# Fitting a nanobody to an HPt domain

This site poses a problem of mixed chemistry: a binder has to cover hydrophobic side chains on neighboring helices while accommodating the lysine and arginines beside them. The target is an HPt domain-containing protein from Flavobacteriales, and the binder is a nanobody. Every structure and binding outcome here is computed, with nothing measured.

Target sequence: MDKHYDLTYLHQVFHGQEAKVRRIVALFVARAEVLDRQMMSCIRQSRLFDLHPVATTLSAGVRMLGLTSLESLVQDIERCSKERVDMHRLPALVSQLHGSLNAVCQSMSQDLARS

Starting nanobody: QVQLVESGGGPVEAGGSLRLSCAASGRTSSIKYMAWFRQAPGKEREFLSVLRLKDNSTSIADSVKGRFTMSRDPAKITVYLQMNGLKPEDTAVYYCAAGEVELFPGTTEPEDYDDWGQGTQVTVSS

Folding the sequences together gives this model.
């Protein structure tokens, strides 16, 4: 019901070619799962500085797909890990992102299946 | 729509050189980057090189670095792959691909590309 993402930009780039838009959404879902697992691994192994490149990669997709509910979470993870500030927050931020990202990806996957 | 057409493949003796071309046509203004891949029989598609149209920057896979060079025609959306010192192991179908959206940094995976050519065969004999 409520939209978790915004495809307006992709529809503009592809001029309404739905198959190409669907490909990008499917790509995001697949790659987000990998990035989520990488972030969780970084937390488990206390490799907190390695979160920065992973969070930066995810941030690009989050902005492209208009995932506004995730933007501040990913930005906080990115900033804390890059600038090495408030790093004690990172486990909770990654856990919160894991839950929210999974919910969004489930919604995207359901939308892809209905077409 | 974007259409990609590869050319320049064929038989070549080991140690020889070939230059592949890929011409893009249709709605080419949407293209952000173009790449070369190859696929040998029974193997997965292998990333070779990518060129970003914004600034003509290129990246090349370590397996062919020093032998292969990617470039672009400055006047149109045509990219080239110069292949020197060819070996029998380079025998494959070579594909051109184009990406219209850069969703993630790093464009070495086939799923990062929106459009593909039909491929051109390169056969390197001993």

Numbering is sequential along each chain, not by an antibody scheme. Each round mutates the parent, meaning the best design so far. Mutated positions are always the binder's, and the residues they contact are the target's.

## The CDR3 tip and its surroundings

Round 1 changes R to N at position 27 and F to M at position 104. R27, in CDR1, packs and hydrogen-bonds with target H15, while F104, in CDR3, lies against F28, R31, L35 and T57. The predicted binding outlook is negative, so the parent stays. No reliable pose emerges. Asparagine may be too short to reach H15, or methionine may cover the patch less well than a ring.

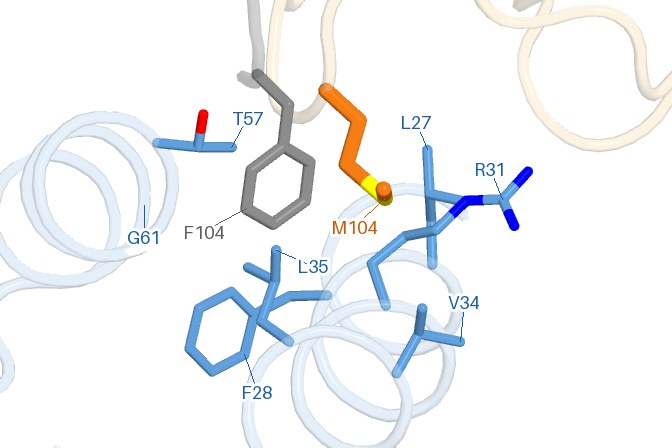
F to M at binder position 104 near target F28, R31, L35 and T57, with the old side chain gray, the new one orange and target residues blue. Each close-up shows one of several predicted models, with close polar atoms joined by dashes; only those that persist from model to model count as bonds in the text.

Round 2 makes V to T at position 101 and P to S at position 105. V101 nestles among target L10, V13, F14, I24 and M64, and P105 touches T57. The computed call is worse, and both are dropped. The model cannot place this variant confidently. Threonine would put a hydroxyl among greasy side chains, and losing proline could loosen the loop.

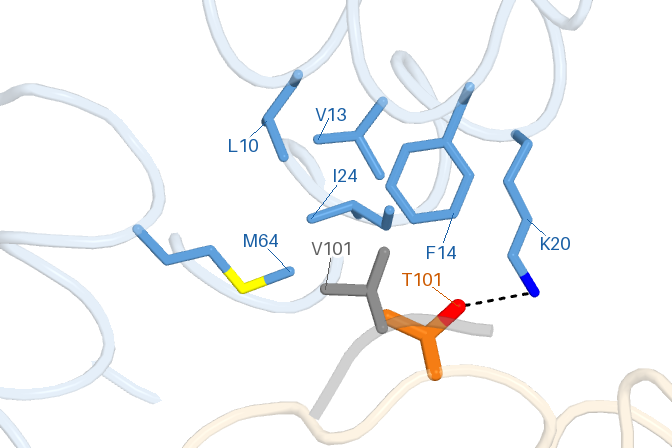
V to T at binder position 101, with target L10, V13, F14, I24 and M64.

Round 3 brings T to V at position 107 and E to D at position 111. T107 has no consistent contact, and E111 makes a backbone hydrogen bond with target R23. Scoring suggests better binding, and this becomes the parent. D111 keeps that bond and V107 stays off the target, but binder F104 now reaches G61, P105 reaches A60 and E109 reaches R31. The pair may help indirectly by reseating the loop.

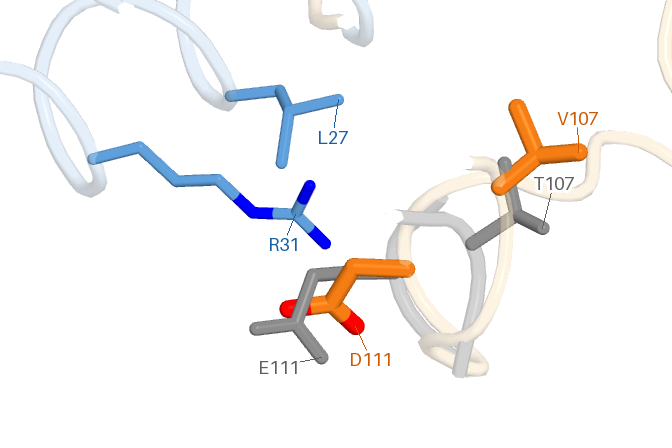
E to D at binder position 111 and T to V at position 107, with target L27 and R31.

## Around the target's R23 and R31

Round 4 tries S to K at position 30 and Y to F at position 113. S30 has no stable contact, and Y113 grazes target R23. With these mutations, the binder is expected to grip far more loosely than the parent, which is kept. There is no trustworthy pose, and such faint original contacts do not explain the drop.

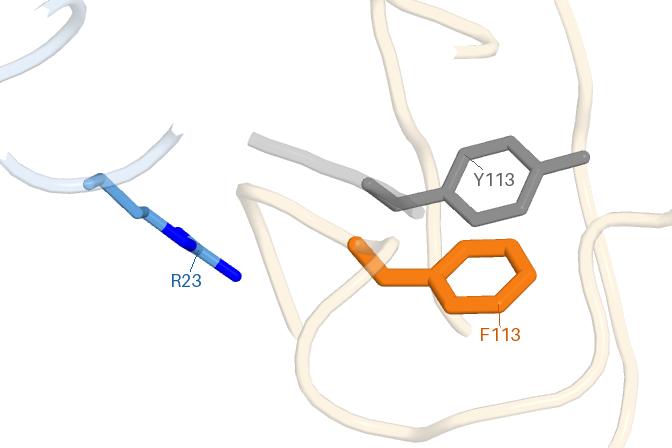
Y to F at binder position 113 beside target R23.

Round 5 changes D to V at position 112 and D to E at position 114. D112 forms a salt bridge with target R31, while D114 forms one with R23 and packs against F14. The predicted outlook is strongly negative, and neither is kept. The pose is uncertain. Valine cannot pair with arginine, and glutamate's extra length may misplace its charge.

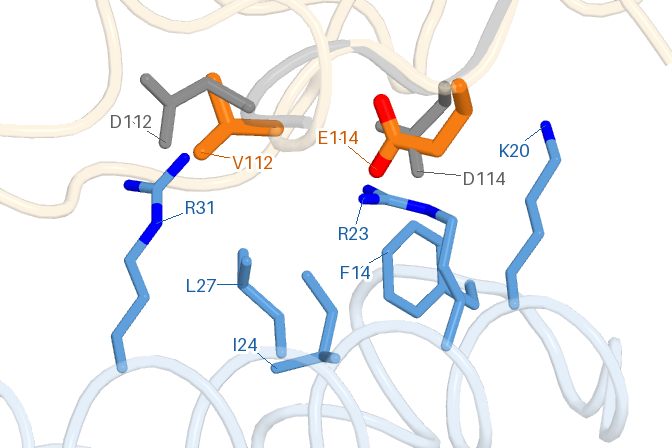
D to V at binder position 112 and D to E at position 114, overlaid on the parent's pose near target F14, R23 and R31.

Round 6 makes F to K at position 104 and D to Y at position 111. F104 covers target F28, R31, L35, T57 and G61, and D111 has the backbone bond with R23. The computed call is far worse, leaving the parent in place. No convincing complex forms. Lysine is a plausible culprit, bringing positive charge to a largely nonpolar patch beside an arginine, though tyrosine may contribute.

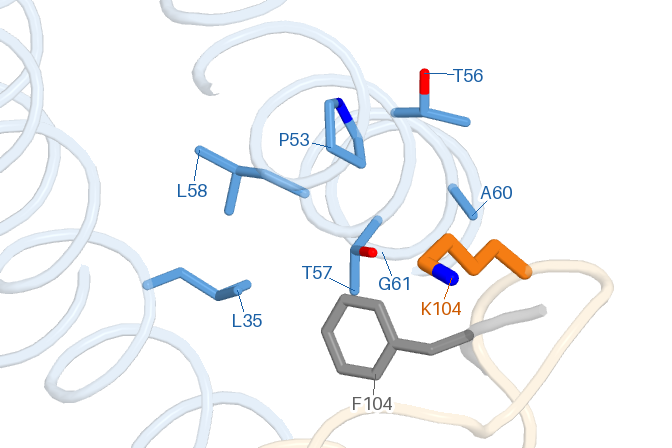
F to K at binder position 104, with target L35, T57, A60 and G61.

Round 7 tests D to N at position 112, the partner of target R31, with Y to F at position 113, which brushes R23. Scoring suggests poorer binding, so the parent stands. N112 has no lasting contact, and F113 still only brushes R23. Binder D111 gains L27 and D114 gains K20, but F104 loses G61 and P105 loses A60. Since asparagine nearly matches aspartate in shape, the missing charge is a likely cause, although it is not isolated.

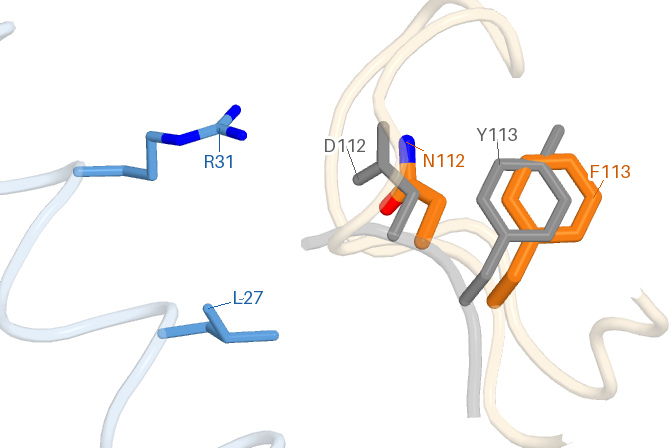
D to N at binder position 112 and Y to F at position 113, with target L27 and R31.

Round 8 brings Y to D at position 113 and D to F at position 114. Y113 skims target R23, while D114 pairs with R23 and touches F14. Once both are made, the predicted grip is much looser, and they are discarded. The variant has no dependable pose. An acid moved one position along probably cannot recreate the salt bridge.

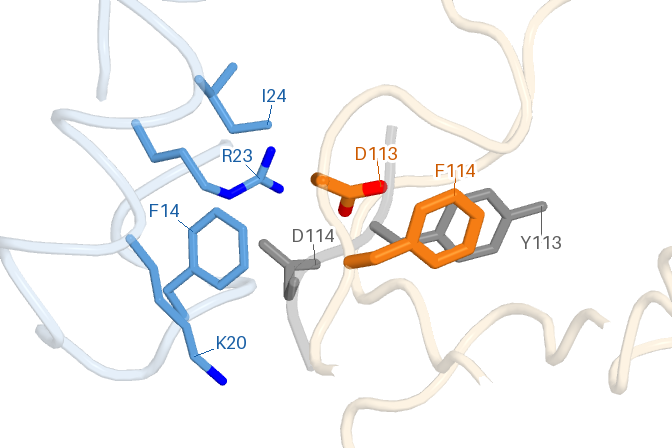
Y to D at binder position 113 and D to F at position 114, overlaid on the parent's pose near target F14, K20 and R23.

Round 9 changes P to Y at position 105 and D to G at position 112. P105 rests on target T57 and A60, and D112 pairs with R31. The modelled binding outlook is strongly negative, so the parent continues. Again the placement is uncertain. Beyond removing the charge, trading away proline and adding glycine could make CDR3 too flexible.

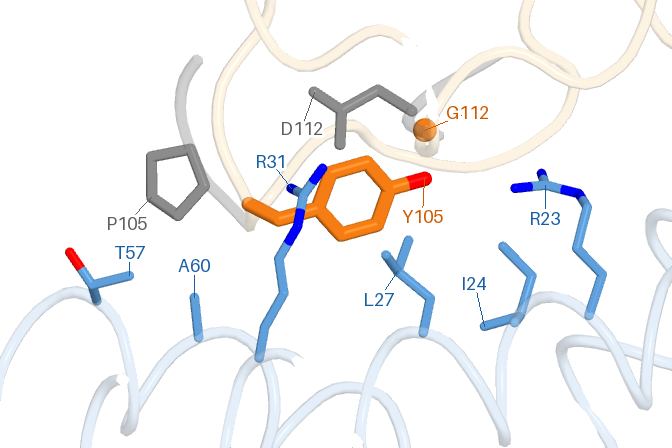
P to Y at binder position 105 and D to G at position 112, overlaid on the parent's pose near target R31, T57 and A60.

## The edge by the target's F14 and K20

Round 10 makes S to Q at position 30 and E to D at position 100. S30 lacks a regular partner, while E100 packs against target F14 and forms a salt bridge with K20. The predicted call is worse, and the pair is dropped. Q30 just reaches Q17, and D100 keeps the salt bridge but loses F14. That hints that packing matters at position 100.

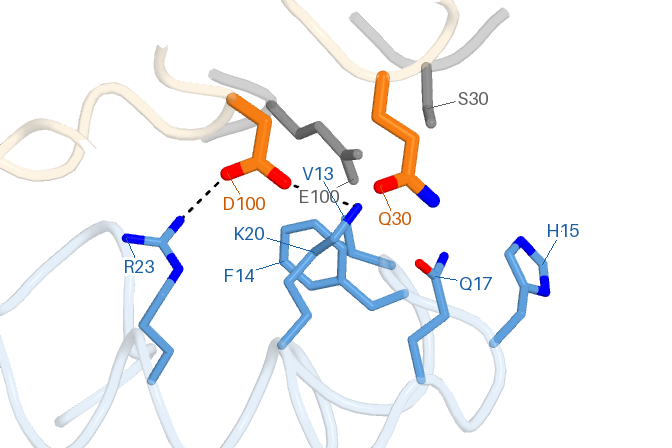
E to D at binder position 100 and S to Q at position 30, with target F14, Q17 and K20.

Round 11 tries E to Q at position 100 and D to P at position 115. Both acids pair with target K20, and E100 also touches F14. Scoring suggests much poorer binding, so the parent is unchanged. No credible pose results. K20 loses both acidic partners at once, and proline may distort the base of the loop.

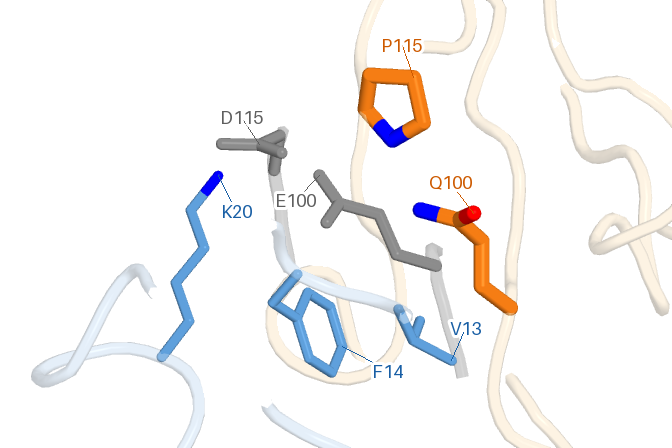
E to Q at binder position 100 and D to P at position 115, with target V13, F14 and K20.

Round 12 brings K to I at position 32 and E to L at position 100. K32 makes no persistent contact, while E100 meets target F14 and K20. With both made, the binder is predicted to grip more tightly, and it becomes the parent. L100 gives up the salt bridge and packs against V13 and F14. Hydrophobic coverage may be worth more here than charge, with binder D115 still available to K20. I32 stays off the target but could also contribute.

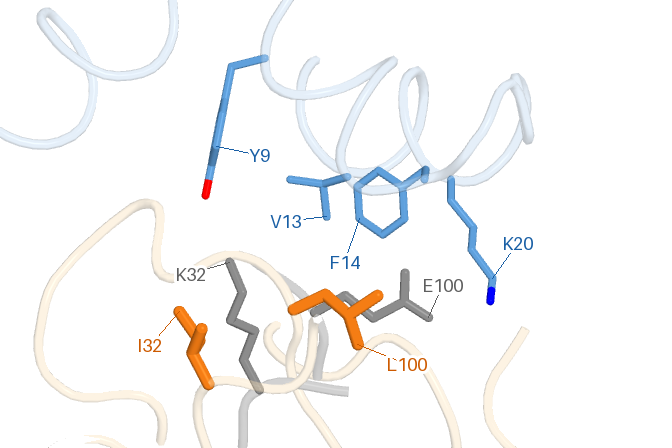
E to L at binder position 100 and K to I at position 32, with target Y9, V13, F14 and K20.

## The flanks of CDR3 and the neighboring loops

Round 13 changes Y to F at position 33, in CDR1, and G to A at position 99, in CDR3. Neither consistently touches the target. The predicted outlook is positive, making this the parent. The new residues also lack contacts, yet binder V101 regains I24 and Y113 gains a backbone hydrogen bond with R23. Better internal packing or a stiffer loop base could be responsible.

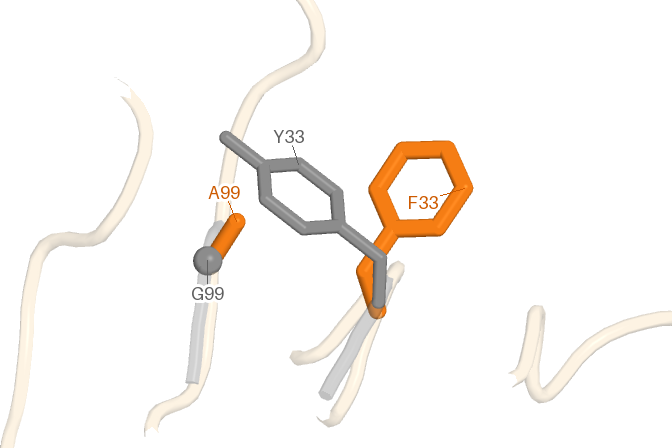
Y to F at binder position 33 and G to A at position 99, with no target residue close enough to draw.

Round 14 makes D to Y at position 111 and Y to F at position 113, both of which have backbone hydrogen bonds with target R23. The computed call is worse, and neither carries forward. Y111 keeps its bond and adds packing against L27, but F113 only grazes R23, and binder D112 loses its salt bridge with R31. The extra packing apparently cannot repay those polar losses.

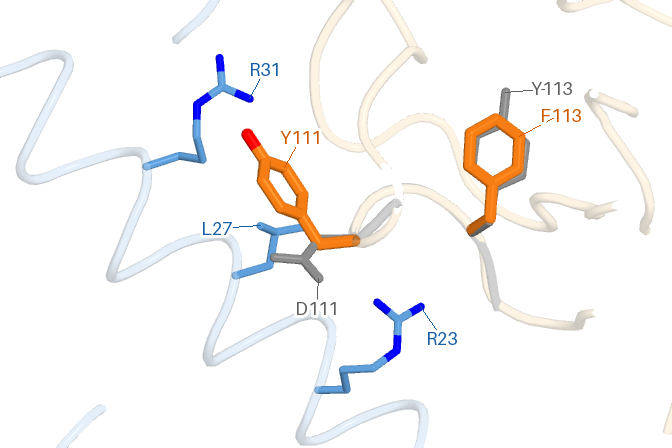
D to Y at binder position 111 and Y to F at position 113, with target R23, L27 and R31.

Round 15 tries S to N at position 30 and L to W at position 53. S30 now lightly touches target V13, and L53, in CDR2, has no settled contact. Scoring suggests essentially unchanged binding, so the parent is retained. N30 hydrogen-bonds to the backbone of V13, while W53 finds no partner. An exposed bond may gain little over bonding to water.

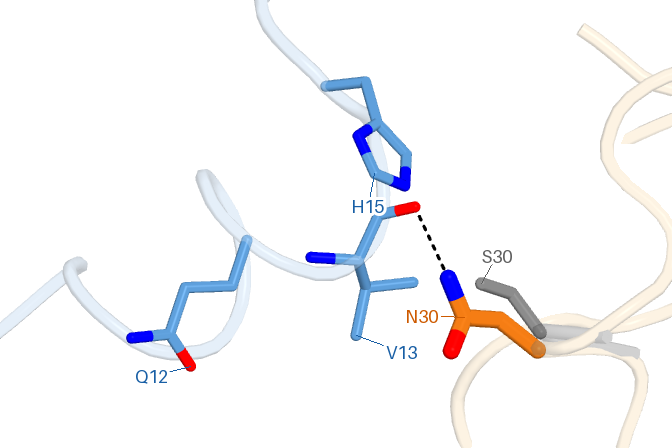
S to N at binder position 30, with target Q12, V13 and H15.

## The whole interface

The best design is the one from round 13, carrying the mutations of rounds 3, 12 and 13. Its predicted binding is far better than the starting nanobody's, with moderate confidence in the interface.

Final nanobody: QVQLVESGGGPVEAGGSLRLSCAASGRTSSIIFMAWFRQAPGKEREFLSVLRLKDNSTSIADSVKGRFTMSRDPAKITVYLQMNGLKPEDTAVYYCAAALVELFPGVTEPDDYDDWGQGTQVTVSS

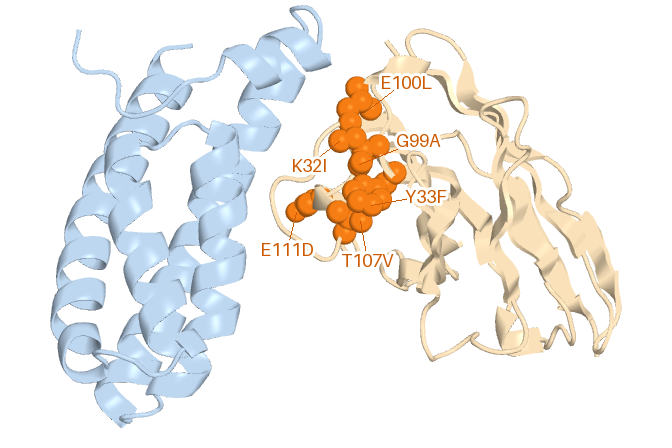
The final complex, with the target pale blue, the binder pale orange and side chains that differ from the start as orange spheres.

Because mutations came in pairs, preferences at single positions are inferences. The predictions favor a hydrophobic CDR3 tip: binder L100 and V101 over target V13 and F14, L103 among I24, L27, F28 and M64, aromatic F104 by F28 and L35, and P105 on T57 and A60. Around it they favor short acids, with binder D112, D114 and D115 pairing with target R31, R23 and K20. Binder D111 and Y113 add backbone bonds to R23, and R27 holds H15. Nonpolar residues at binder positions 32, 33, 99 and 107 may support the loops indirectly.

The predictions argue against polar or charged replacements in the tip, removing those three salt bridges, and swapping out Y113. They also caution against pursuing a new contact at the expense of the arginine pairings.